# Shaping a minibinder for a Streptomyces DUF2771 protein

The target is a DUF2771 domain-containing protein from Streptomyces sp. AJS327, possibly just one domain of it. Its site combines hydrophobic side chains with polar and charged neighbours.

Target sequence: MRTATAVGAVSLGLLALSACDKPTPVSTVTVGSDSASVEAACYDDGGTVLTLSKSKESQQELRDCLEKDGGKLTASTTDKVRVGVEPGTADSGWLLFVDGAPLEAPTKKSYRSFDAKELLERTDPTSGQSLPKKEATISVVQADGTKIEGVWNVTLKNDDA

Starting binder, 93 residues: PDAEEVLRPHERELRRMQRAFERAPRGVPSDEDERVLEEVLRDTRAAAANPDDEDDRQINALLYVLMMHFLLGDYGATVITIRRLIRKYREAN

At the outset, binder helix 3 lies against target L52, F97, P102 and P106, while binder E34 and E38 form salt bridges with target K54. Each round makes substitutions in the reference, the best binder so far. All structures and outcomes are model predictions, and experiments might show otherwise.

## Round 1

Problem: Are A61R, L71F and G73V a predicted gain, loss or wash?

Solution: A large predicted loss. Binder L71 sits against target L52 and S53, with A61 and G73 at the interface's fringe. All three side chains grow, so crowding is plausible, but no reliable pose emerges to confirm it.

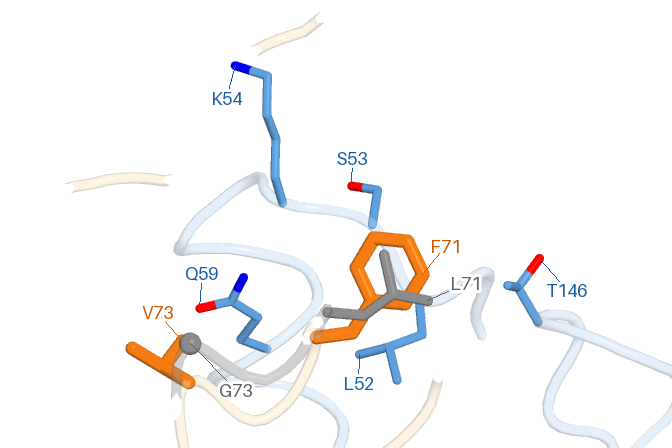
L71F and G73V near target L52, S53 and Q59, with old side chains gray, new ones orange and target residues blue. Only one of the repeated predictions is pictured each time, with dashes for its possible hydrogen bonds; a bond that most other predictions lack is treated as absent in the text.

## Round 2

Problem: What is the expected outcome of E34L, E38R and Y64F?

Solution: Much weaker binding is predicted, with no dependable pose. Both helix 2 acids that pair with target K54 disappear, as does the Y64 hydroxyl, the likely hydrogen-bond donor to target G145's backbone. Either loss could matter.

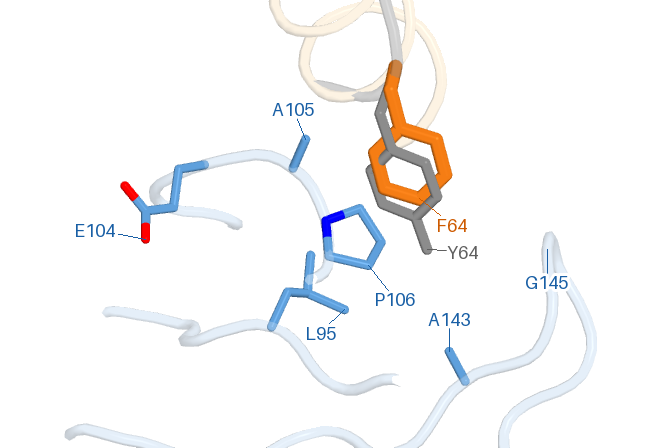
Y64F beside target A105, P106 and G145.

## Round 3

Problem: How does a variant with A20R, A49P and V79I fare?

Solution: It is predicted to fare better and becomes the reference. None of these positions steadily touches the target, before or after. Yet in a binder loop, G27 gains a backbone hydrogen bond to target Q59, and V28 meets target S55 and K56. The benefit seems indirect, with no single substitution to credit.

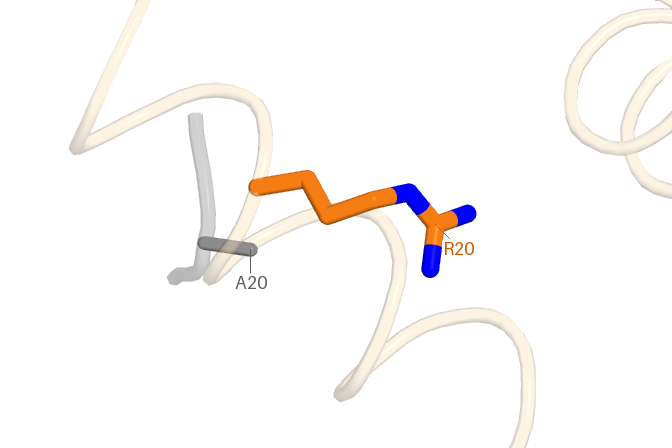
A20R, with the old binder laid onto the new pose and no target residue close enough to draw.

## Round 4

Problem: Would P29Y, D31Y and L71Y outcompete the reference?

Solution: No, they are predicted to lose heavily, and their placement is uncertain. All three original residues contact target K54, D31 through a salt bridge. Tyrosines remove that charge pairing and may overcrowd the lysine.

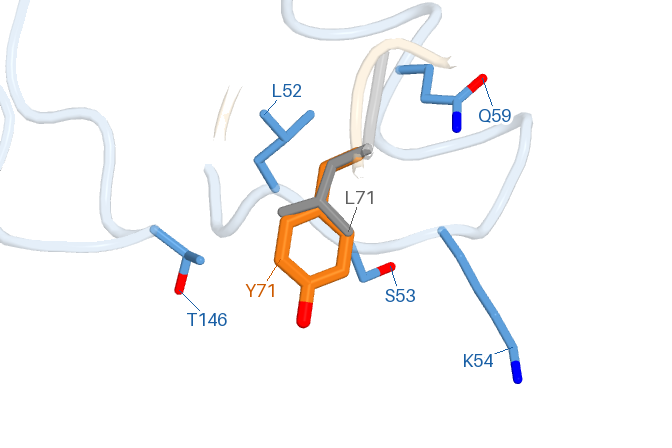
L71Y beside target L52, S53 and K54.

## Round 5

Problem: Gain, loss or wash for V28F, Y64K and V65T?

Solution: A large predicted loss, without a trustworthy pose. Binder Y64 lays its ring against target A105 and P106, which a flexible, charged lysine would probably do poorly. However, V28's contact with target S55 and K56 and V65's with target E104 are also at stake.

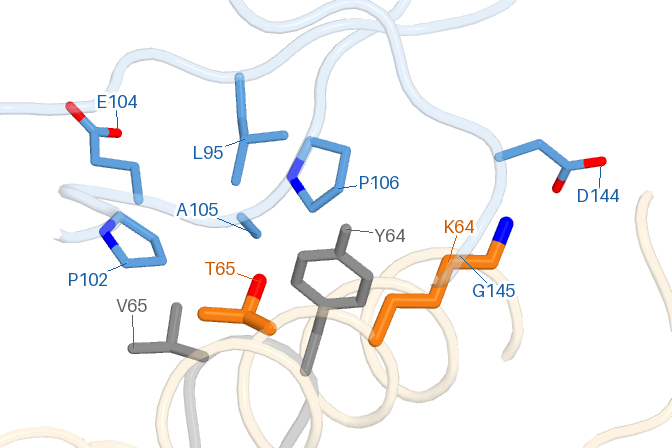
Y64K and V65T near target E104, A105, P106 and G145.

## Round 6

Problem: What should we expect from R26Y and L72M?

Solution: Binding is predicted to diminish. Y26 removes a like-charge pairing with target R63, and the longer M72 reaches beyond target L52 to L62 and F97. Both sound attractive, but binder G27 and V28 lose their contacts, which may outweigh the extra packing.

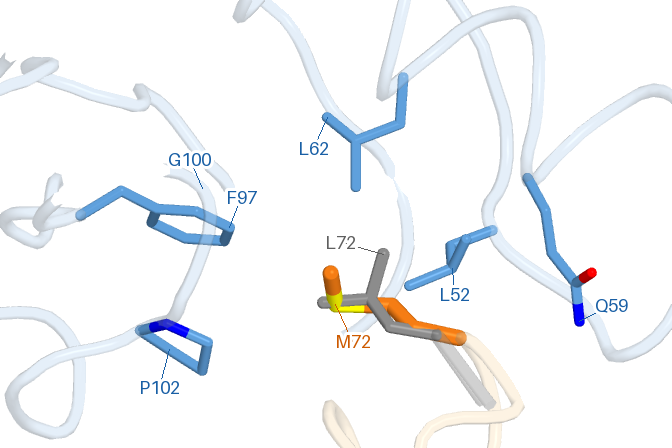
L72M among target L52, L62 and F97.

## Round 7

Problem: How do P29E and D31Y compare with the reference?

Solution: They are predicted to fare far worse. E29 only grazes target K54, where proline packed, and Y31 gives up the salt bridge. Binder F70 picks up K54, but G27 and V28 detach. An acid at 29 apparently does not make up for these losses.

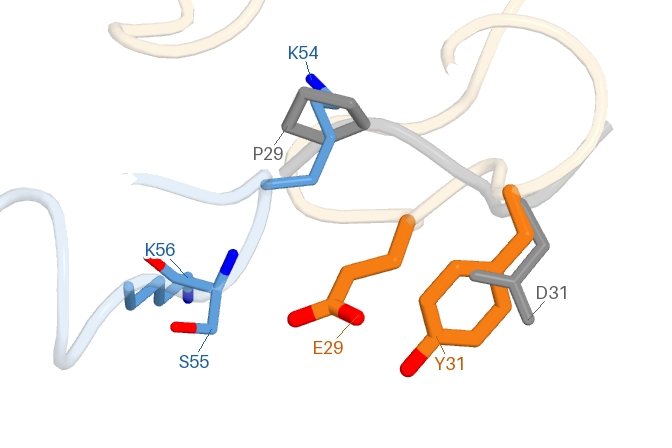
P29E and D31Y near target K54, S55 and K56, with the old binder laid onto the new pose.

## Round 8

Problem: Would R26W, D31L and Y64F beat the reference?

Solution: No, the prediction is far worse, with no settled pose. Removing R26's charge near target R63 comes at the price of D31's acid and Y64's hydroxyl. As in round 2, an acid facing target K54 and that hydroxyl go together, so their effects cannot be separated.

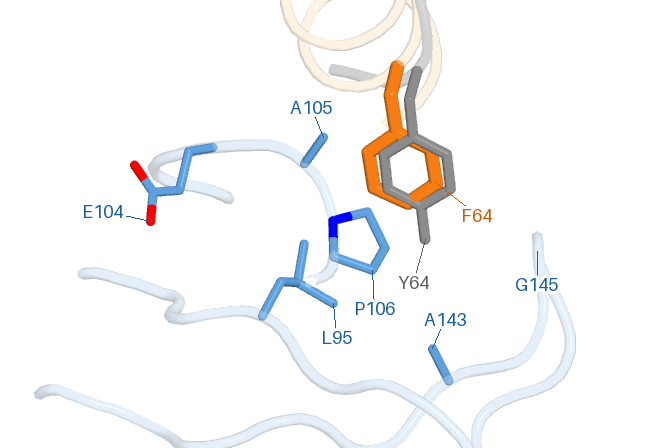
Y64F near target L95, P106 and G145.

## Round 9

Problem: Do G27D, E34L and Y64S bring a gain, a loss or a wash?

Solution: A large predicted loss, and the binder cannot be placed reliably. Aspartate may distort the backbone that G27 offers target Q59, leucine cannot form E34's salt bridge with target K54, and serine lacks Y64's ring and reach.

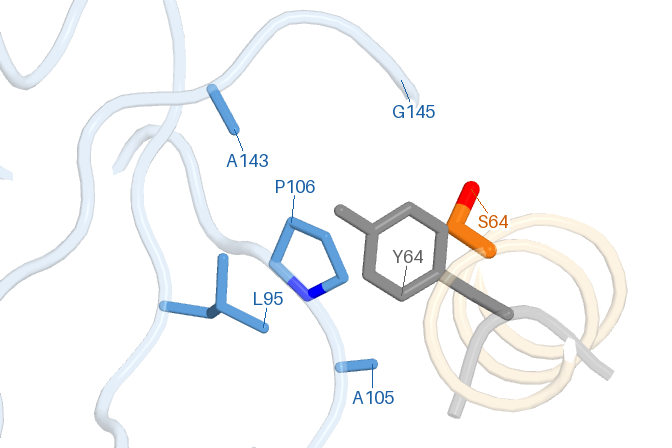
Y64S near target A105, P106 and G145.

## Round 10

Problem: What is the likely effect of M68L, L71F and G73K?

Solution: The variant is predicted to bind much more weakly, with no clear pose. Binder M68 fits among target L52, F97 and P102, where branched leucine may adapt less well. As in round 1, though, positions 71 and 73 also grow, so M68L may not be responsible.

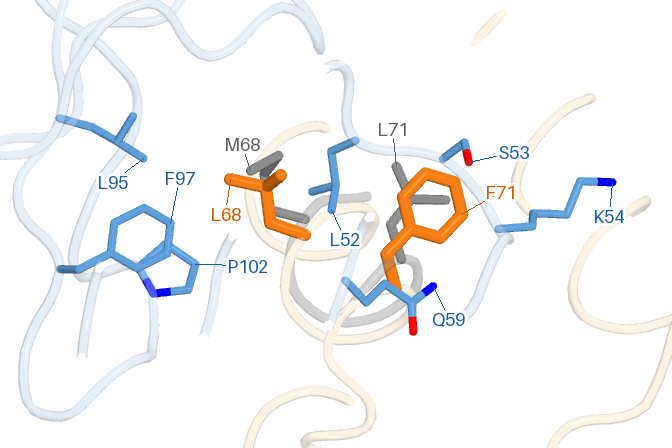
L71F and M68L near target L52, F97 and P102.

## Round 11

Problem: How does the Y64L, L71P and L72F variant fare?

Solution: Far worse in the prediction, with its position unresolved. Y64's hydrogen bond to target G145 is forfeited, and both leucines against target L52 change. Proline may also disrupt helix 3 near L71's backbone bond to target Q59.

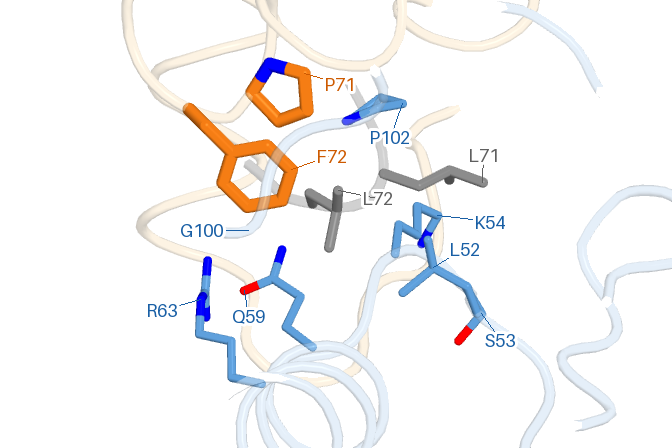
L72F and L71P near target L52, Q59 and R63, with the variant laid onto the earlier design's pose.

## Round 12

Problem: Would R26H and L71N outcompete the reference?

Solution: No, they are expected to lose badly. The polar N71 keeps target L52, S53 and Q59 but lets go of K54 and T146. H26 makes no lasting contact, and binder G27 and V28 detach. Reduced packing and a displaced loop could both contribute.

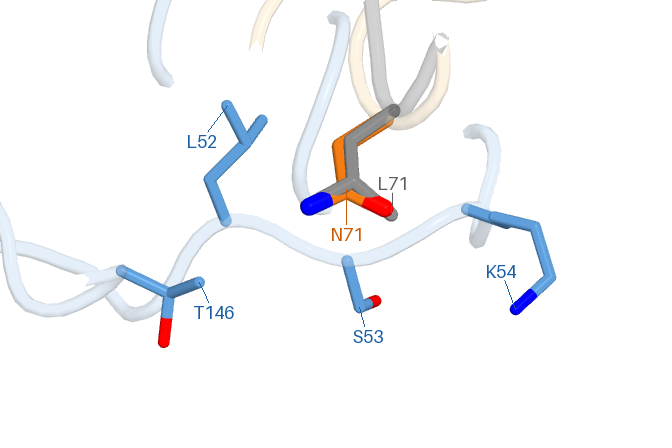
L71N beside target L52, S53, K54 and T146.

## Round 13

Problem: Are M67K and H69S a gain, a loss or a wash?

Solution: A predicted gain, giving a new reference. These helix 3 positions actually loosen their hold, 67 on target T146 and 69 on target P102. Meanwhile binder M68 reaches T146, and I80 in helix 4 meets target T123 and P125. The pair may let the binder settle across a broader surface.

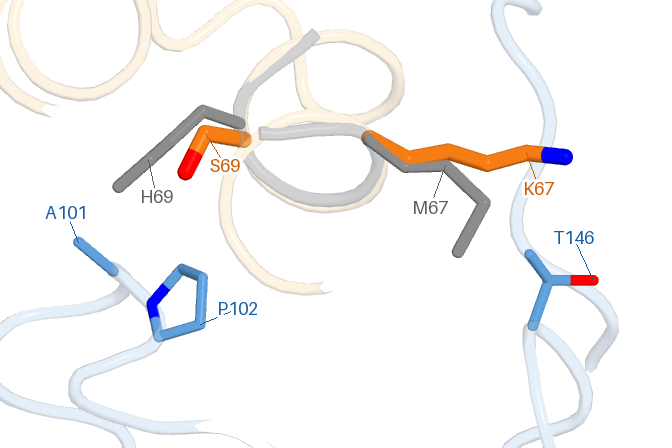
H69S and M67K near target A101, P102 and T146.

## Round 14

Problem: What is the expected outcome of E13L, R45K and N60A?

Solution: Improved binding is predicted, so all three carry forward. These helical positions have no steady target contact in either design, but binder F21 and I79 now rest on target P125. Alanine favors helices more than asparagine does, which might help, though the contacts do not reveal the cause.

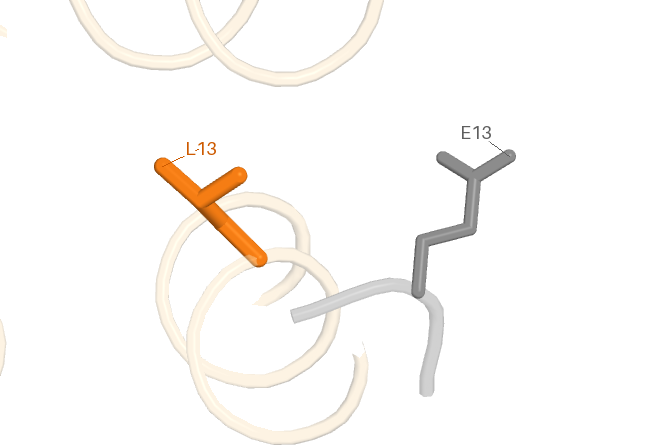
E13L, with the old binder laid onto the new pose and no target residue near enough to show.

## Round 15

Problem: How do R26Y and R83W fare against the reference?

Solution: About equally in the prediction, so the reference stays. Y26 keeps packing on target R63 without the like charge. W83 trades a hydrogen bond to target P125's backbone for packing on P125 and G128, and binder E34 regains its salt bridge with target K54. These changes may cancel, or each may matter little.

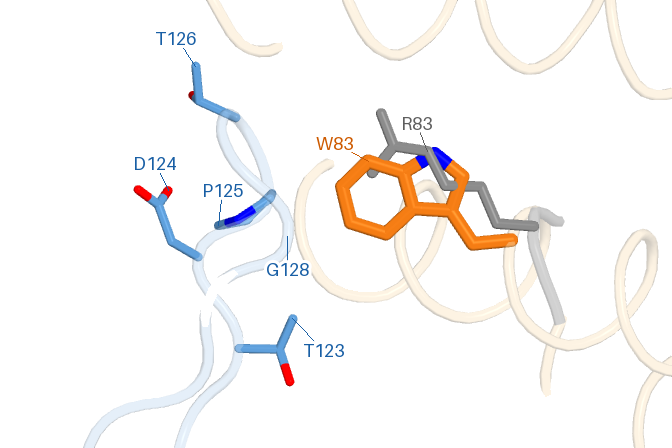
R83W beside target P125 and G128.

## Round 16

Problem: Would D2S, V28A and L71Y outcompete the reference?

Solution: No, they are predicted to lose. Position 2 stays away from the target, A28 still touches target K56, and Y71 keeps leucine's contacts, so a ring can fit here. However, binder M68 shifts from target L52 and T146 to F97 and I148, and binder I79 leaves target P125. That rearrangement may outweigh a restored salt bridge from E34 to target K54.

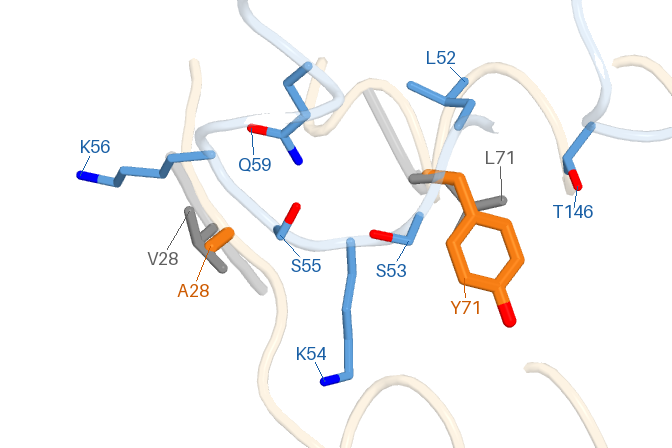
L71Y and V28A near target L52, K54 and K56.

## What the target wants

The best design comes from round 14 and carries E13L, A20R, R45K, A49P, N60A, M67K, H69S and V79I. It is predicted to bind far better than the start, with a confidently modelled interface.

Final sequence: PDAEEVLRPHERLLRRMQRRFERAPRGVPSDEDERVLEEVLRDTKAAAPNPDDEDDRQIAALLYVLKMSFLLGDYGATIITIRRLIRKYREAN

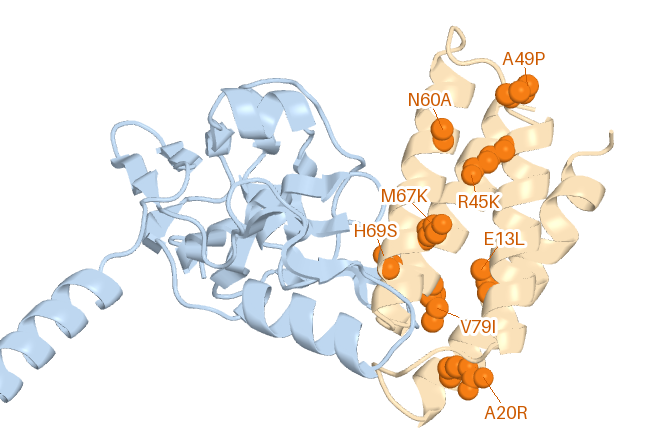
The final complex, with the target pale blue, the binder pale orange and side chains that differ from the start as orange spheres.

The predictions favor a hydrophobic helix 3 face: M68, L71 and L72 around target L52, V65 on target P102 and E104, and Y64's ring on target L95, A105 and P106, with a hydrogen bond to G145. Binder positions 67 and 69 accept polar side chains.

They also favor an acid at binder position 31 for target K54, and a compact G27, V28 and P29 loop against target Q59, K56 and K54. Nonpolar binder F21, I79 and I80 cover target P125, with R83 bonding to its backbone.

The predictions argue against replacing binder Y64, L71 or the acids near target K54, and against dislodging the loop. Every such variant is predicted to be worse, although substitutions always come in groups, leaving individual blame uncertain. The predicted gains come from changes at the margins of the interface or away from it.